A phenylalanine on a helical stretch of the ZU5 domain of human SH3 domain-binding protein 4 stands out in a binding site made mostly of loops. This domain is the target, and the binder is a helical miniprotein of 94 residues. Every structure and every effect on binding described here is a computational prediction, not a measurement.

Target sequence: TNIVCKLDSSGGAVQLPDTSISIHVPEGHVAPGETQQISMKALLDPPLELNSDRSCSISPVLEVKLSNLEVKTSIILEMKVSAEIKNDLFSKSTVGLQCLRSDSKEGPYVSVPLNCSCGDTVQAQLHNLEPCMYVAVV

Starting binder: PSEAEEKKEVKQISAQFSGVEMKALKIAVKQARLMSGGSKKLLPSMVRNAFYFFRFLMLRYFEGKGYSLSAAKKVVEREKPRIMRMIREMLLNN

Here is the predicted structure of the unmutated complex.
């Protein structure tokens, strides 16, 4: 699944079809008269390294590309994670939820700050806006 | 753990497996659906991802009860064909 979307300085939200993944772009992220093109593609089978004895991917691997790197505001990646996972209701072990970033499909994947908002969503700020891969893991 | 201890643990885990598997399956299937945006189409990746998450949950559960990871892994791998069929059925029925 993929999407390519054009936005102007008014911003907007871009949702990847058939997934719970969206990118939220605030008003003013580019100067008036400038445009942004956001490209998102989901890789539904994460690398085996992310599915191990002690970790598991809970999202597709998301490839993100922005055409305009002169960005003036935060851009937010949002995903859905069930309440059962957020509340750790099964094993009573604390399950560490992370968002990971990589420059390539094969890694290396490194942790990026994760902001857990209300409800069943989690958010990460897009840092280093060069084309890259994101994935949520536990 | 010795081979004898691991075999004992495998038997103990096996005896408990069916009592907790449905809760883990429901969580794993729900999350796999969220990964696909709630799509009603059955995708092969949904089944595989649900199994990986089910496996993760069961390994954490039995390790939390004090069992070795190697024993828990053996039981999960033995049950994999049956669990995969259950996941498929659950995804098709809802």
């Amino acid at each position: 699944t993929n999407i390519v979307c054009k936005l102007d300085s008014s911003g907007g939200a871009v949702q990847l079809p058939d997934t719970s993944i969206s990118i939220h772009v605030p008003e003013g992220h580019v100067a008036p008269g400038e445009t942004q093109q956001i490209s998102m593609k989901a890789l539904l089978d994460p690398p085996l390294e992310l599915n191990s004895d002690r970790s598991c991917s809970i999202s597709p691997v998301l490839e993100v590309k922005l055409s305009n790197l002169e960005v003036k505001t935060s851009i937010i990646l949002e995903m859905k994670v069930s309440a059962e996972i957020k509340n750790d209701l099964f094993s009573k072990s604390t399950v560490g939820l992370q968002c990971l970033r990589s420059d390539s499909k094969e890694g290396p994947y490194v942790s990026v700050p994760l902001n857990c908002s209300c409800g069943d969503t989690v958010q990460a700020q897009l840092h280093n806006l060069e084309p890259c891969m994101y994935v949520a893991v536990v | 753990p010795s081979e004898a201890e691991e075999k004992k643990e495998v038997k103990q885990i096996s005896a408990q497996f069916s009592g907790v598997e449905m809760k883990a399956l429901k969580i794993a299937v729900k999350q796999a659906r969220l990964m696909s945006g709630g799509s009603k189409k059955l995708l092969p990746s949904m089944v595989r991802n649900a199994f990986y998450f089910f496996r993760f949950l069961m390994l954490r559960y039995f390790e939390g009860k004090g069992y070795s990871l190697s024993a828990a892994k053996k039981v999960v791998e033995r049950e994999k064909p049956r669990i995969m069929r259950m996941i498929r059925e659950m995804l098709l029925n809802n």

That phenylalanine, target Phe90, meets both of the binder's first two helices. Helix 1 also lies against target Ile58 and Ser82, while helix 2 follows the target loop from Leu44 to Cys56, and helix 3 reaches target Asp53. All substitutions are in the binder. Each variant is built on and compared with the reference, the best design so far, which at first is the starting binder.

The first variant combines Q31M, Y52S and R60S, and ranks about the same as the reference. Binder Gln31 hydrogen-bonds to target Ser82 and the backbone of Ile58, whereas methionine only rests against Ile58. The serines largely give up contact with target Asn51, Asp53 and Arg54. Contacts gained elsewhere on helix 1 may compensate, but the substitutions are not kept.

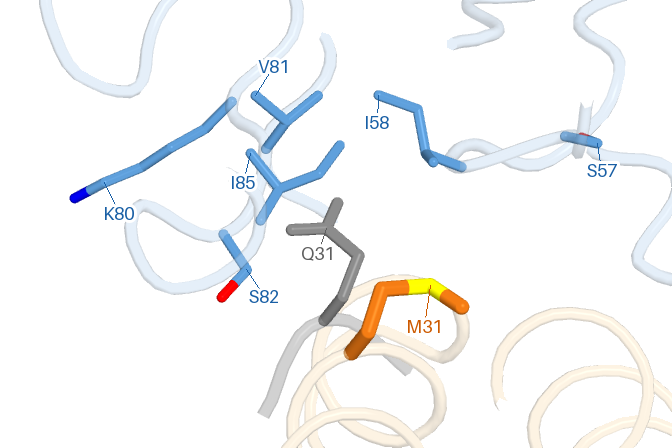
Q31M beside target Ile58, Ser82 and Ile85, with the old side chain in gray, the new one in orange and target residues in blue. In every panel, a dashed line is a polar contact in that particular model; the text goes by what most predictions agree on, which may be fewer bonds.

With Q31H alone, computed binding goes down. Histidine touches target Ile58, Val81 and Ser82 but makes none of glutamine's hydrogen bonds. Since the methionine variant also loses those bonds and holds its rank, the rigid ring may be part of the difficulty. The reference keeps its glutamine.

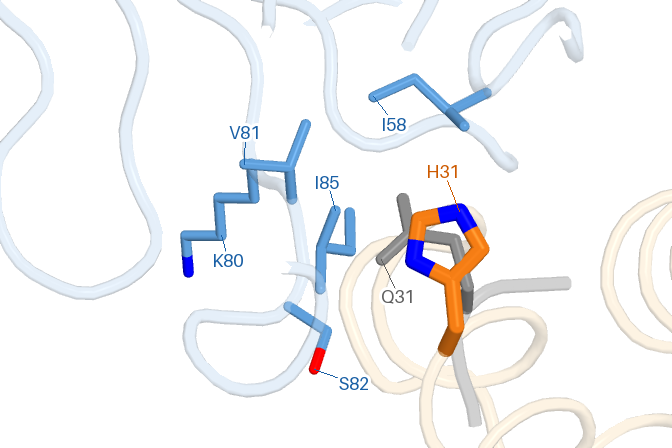
Q31H among target Ile58, Val81 and Ser82.

Pairing Q31F with N49S gives a variant predicted to bind more weakly. Phenylalanine retains only contact with target Ile58, and the shorter serine loses the hydrogen bond from binder Asn49 to the backbone of target Leu44. Either change could be responsible, and neither is carried forward.

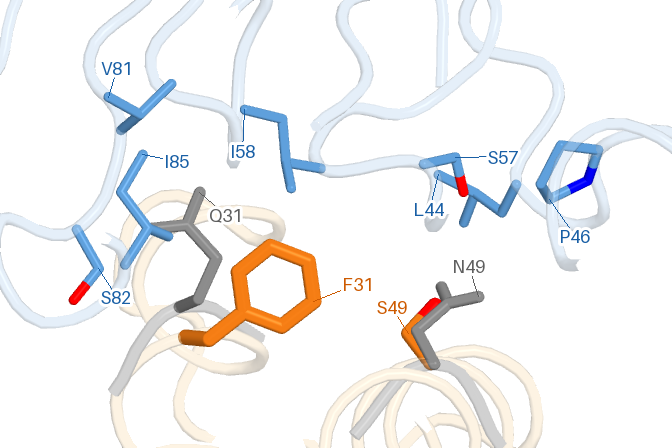
Q31F and N49S with target Leu44, Ile58 and Ser82.

S36Y and M58W together leave predicted affinity about where it was. Binder Ser36 only grazes target Asp18 and Thr19, while tyrosine reaches Pro60 and hydrogen-bonds to the Leu44 backbone. Tryptophan, however, loses the contact that binder Met58 has with target Phe90. Gains and losses may cancel, and the reference stands.

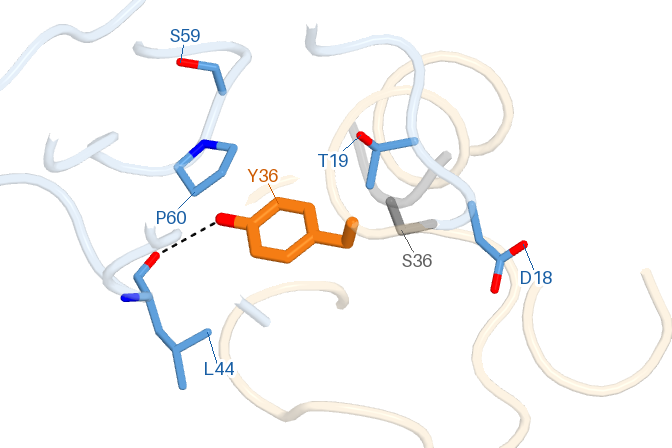
S36Y near target Asp18, Thr19, Leu44 and Pro60.

The variant carrying R48N and K73R ranks level with the reference and is set aside. Asparagine gives up the salt bridge from binder Arg48 to target Asp45, while arginine at position 73 preserves the positive charge paired with target Asp53. The Asp45 bridge therefore seems dispensable in this setting.

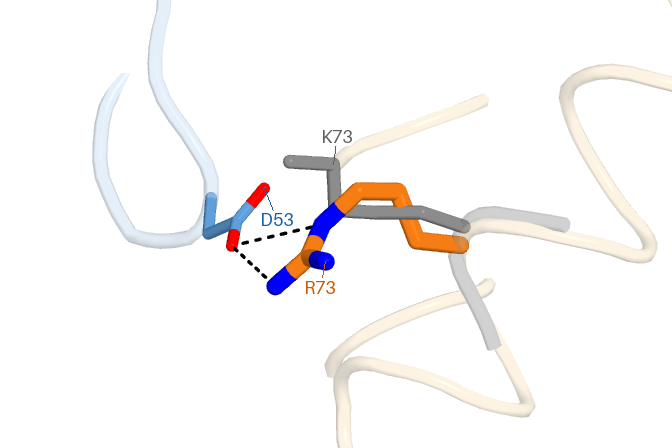
K73R beside target Asp53.

F56M, made alone, probably ranks worse and is not adopted. Binder Phe56 lies across target Arg54, Ser55, Cys56, Val95 and Val138, and methionine keeps all but Val95. Nearby, binder Arg60 moves from target Asp53 and Arg54 to Ser93 and Thr94. A flexible chain may cover this patch less well than a flat ring, though the outcome itself is uncertain.

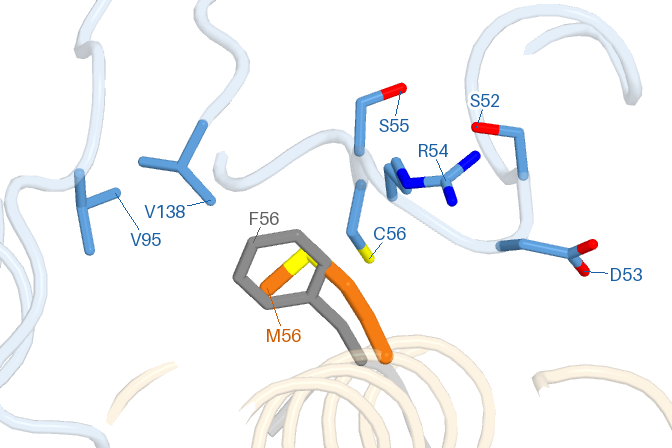
F56M against target Arg54, Cys56, Val95 and Val138.

With L34R and R55Y, computed binding is essentially unchanged. Binder Leu34 touches target Ser82 and bonds to Ser20 through its backbone; arginine adds hydrogen bonds to the backbone of target Lys80 and Val81. Tyrosine at position 55 stays against target Asp53 but cannot form the old salt bridge, and helix 1 loses contact with target Phe90. The trade appears even, so the reference remains.

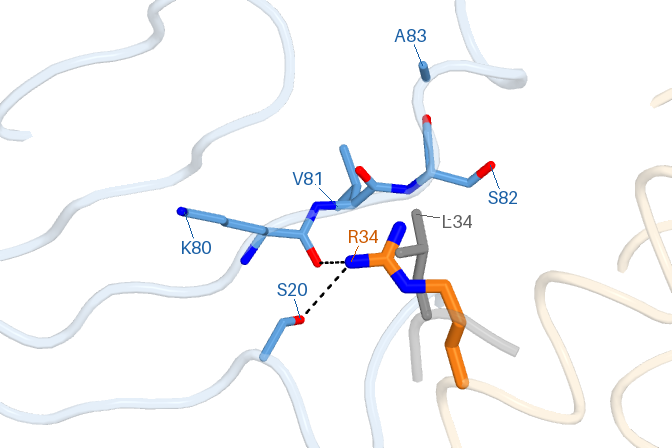
L34R with target Ser20, Lys80, Val81 and Ser82.

When L34Y is combined with R60E, predicted affinity decreases. Tyrosine lies against target Val81 and Ser82, but the backbone bond to Ser20 is gone. Glutamate might seem a better neighbor than arginine for the positive target Arg54, yet it hardly reaches that residue and loses the hydrogen bond to the Asp53 backbone. The effects cannot be separated, and both substitutions are dropped.

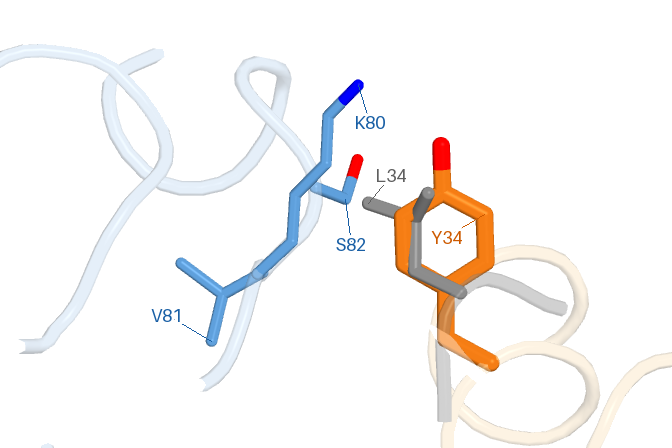
L34Y next to target Lys80, Val81 and Ser82.

S36N with R60K ranks no better or worse than the reference. Asparagine, like serine, only brushes the target loop around Asp18. Lysine leaves arginine's partners, target Asp53 and Arg54, to hydrogen-bond with Ser93 and the Thr94 backbone and touch Val95. Bonds to the target backbone at Ile58 and Leu44 are lost elsewhere, perhaps offsetting this. Neither substitution is retained.

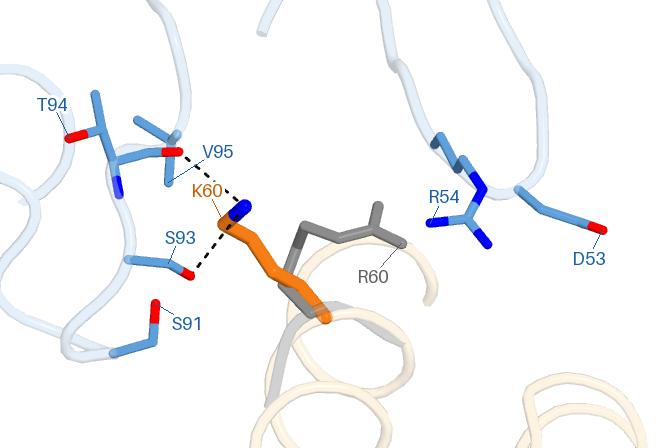
R60K with target Asp53, Arg54, Ser93 and Thr94.

F56A and R60H together leave computed binding about the same, and the reference is unchanged. Alanine gives up nearly all the packing of binder Phe56, while histidine trades target Asp53 and Arg54 for hydrogen bonds to Ser91 and Ser93. The contacts do not explain why this is tolerated when the milder F56M probably is not. Histidine may compensate, but the ring at position 56 cannot be called essential.

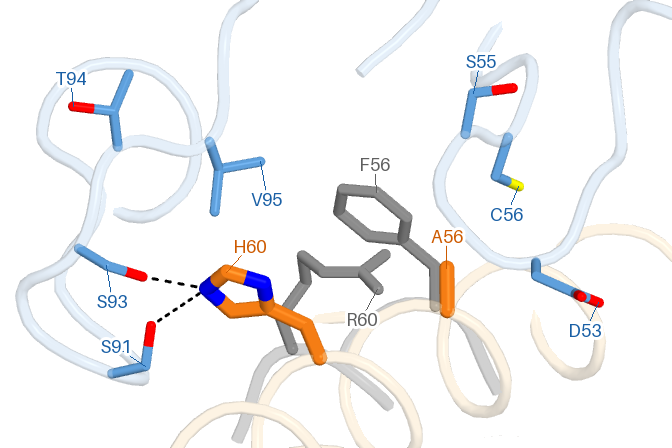
R60H and F56A near target Cys56, Ser91, Ser93 and Val95.

The combination of L34V, Y52N and F53L is predicted to bind more tightly and becomes the reference. Valine keeps the backbone bond to target Ser20 and shifts its contact from Ser82 to Lys80. Asparagine touches target Asn51, as tyrosine does. Leucine holds target Cys56 and Ile58 but lacks phenylalanine's reach to Ile85 and Val138. All three side chains are smaller and may let the helices settle more comfortably, although the contacts show no clear cause and no single substitution can take the credit.

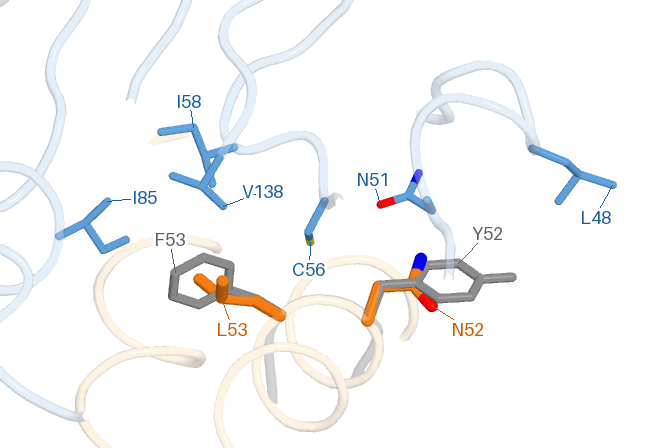
F53L and Y52N with target Asn51, Cys56, Ile58 and Ile85.

Adding Q31N and L42H, predicted affinity increases slightly, and both are carried forward. Asparagine is a shorter amide than glutamine, yet it still hydrogen-bonds to the backbone of target Ile58 and Ser82. In the binder's loop, histidine meets target Leu44, where leucine has no lasting contact. Binder Ser39 and Lys41 also engage target Asp18, the lysine through a salt bridge. The gain could come from either region.

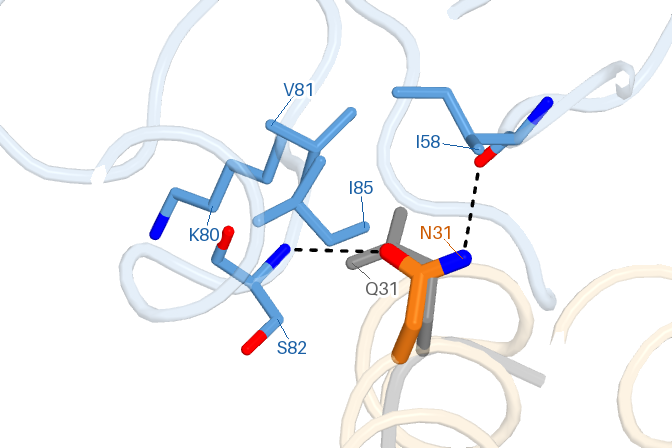
Q31N among target Ile58, Ser82 and Ile85.

S36A on its own ranks slightly better and joins the reference. Alanine, like serine, only skims target Asp18 and Thr19, so the contacts do not account for the difference. Alanine generally favors helices more than serine does and may steady this end of helix 1.

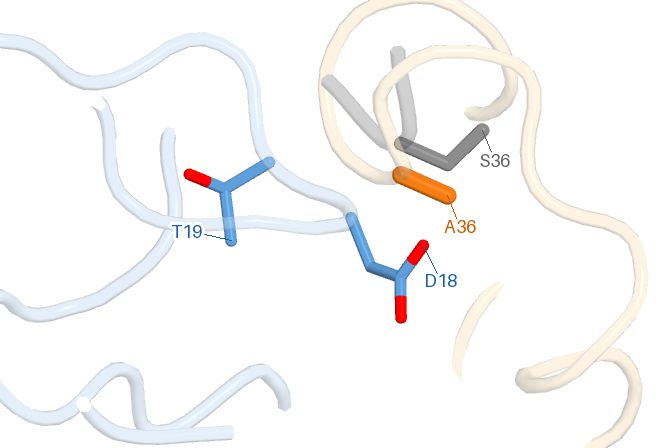
S36A beside target Asp18 and Thr19.

With N31Y and S39T, computed binding goes down sharply, and the variant is discarded. Threonine keeps serine's contact with target Asp18. Tyrosine hydrogen-bonds to the target backbone from Ser57 to Ser59 but abandons Ser82, and binder Met35 loses target Pro60. Given the other rings tried at position 31, tyrosine is the likelier cause, though it is not tested alone. New hydrogen bonds need not mean a better fit.

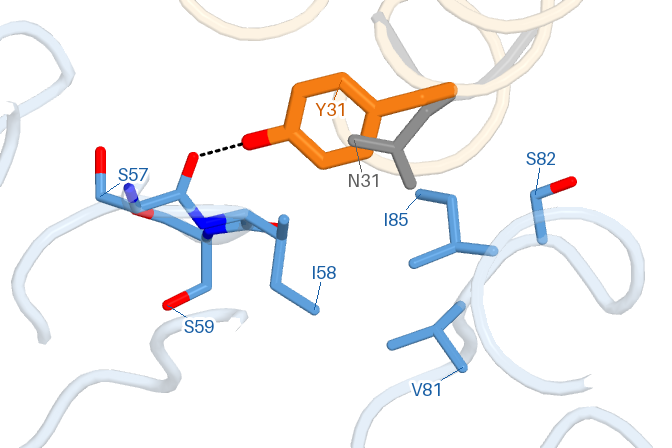
N31Y with target Ser57, Ile58, Ser59 and Ser82.

A variant with A24I and N49L is predicted to bind more weakly, so neither is kept. Isoleucine touches target Phe90 just as alanine does. Leucine exchanges asparagine's hydrogen bond to the target Leu44 backbone for contact with Ile58 and Ser59. Meanwhile binder Lys23 loses target Phe90, and binder Met35 loses target Ile58. The missing bond, crowding by either new side chain, or both could explain the decline.

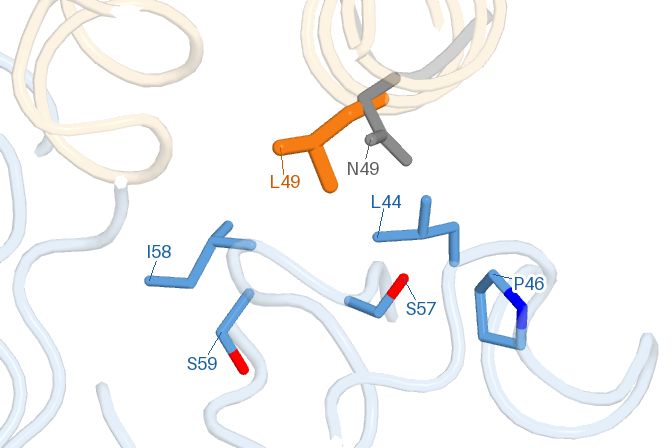
N49L near target Leu44, Ile58 and Ser59.

The best design overall carries Q31N, L34V, S36A, L42H, Y52N and F53L. It ranks far better than the starting binder, and its interface is predicted with confidence.

Final binder: PSEAEEKKEVKQISAQFSGVEMKALKIAVKNARVMAGGSKKHLPSMVRNAFNLFRFLMLRYFEGKGYSLSAAKKVVEREKPRIMRMIREMLLNN

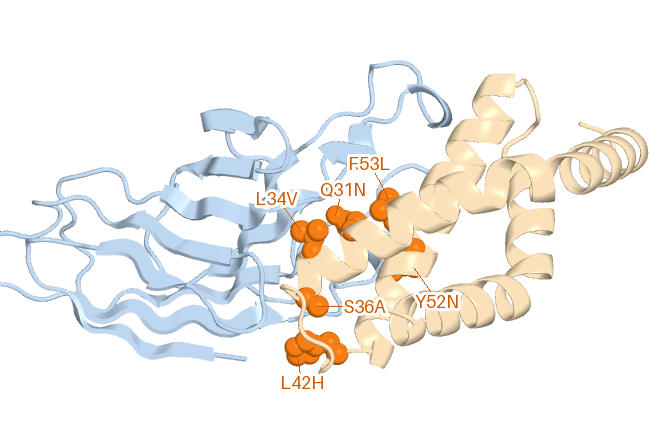
The final complex, with the target in pale blue, the binder in pale orange and side chains that differ from the start as orange spheres.

For this target, the predictions favor a compact amide at binder position 31, bridging the backbone of target Ile58 and Ser82. They also favor keeping binder Asn49, which bonds to the target Leu44 backbone, although its replacements are only seen alongside other substitutions. Modest size suits binder Val34, Asn52 and Leu53 as a group. Binder Ala36 adds a little, as does the pairing of His42 with Asn31.

Much of the remaining modelled interface is nonpolar: binder Ala24, Ile27, Leu57 and Tyr61 surround target Phe90, binder Met35 covers target Ile58 to Pro60, and binder Phe56 spans target Cys56, Val95 and Val138. Complementary charges complete it, with binder Arg55 and Lys73 facing target Asp53, binder Glu63 facing target Arg54, and binder Lys30 facing target Glu84, though no variant isolates their value. The predictions argue most consistently against an aromatic ring at binder position 31, and more tentatively against serine or leucine at 49, methionine at 56, and tyrosine at 34 combined with glutamate at 60.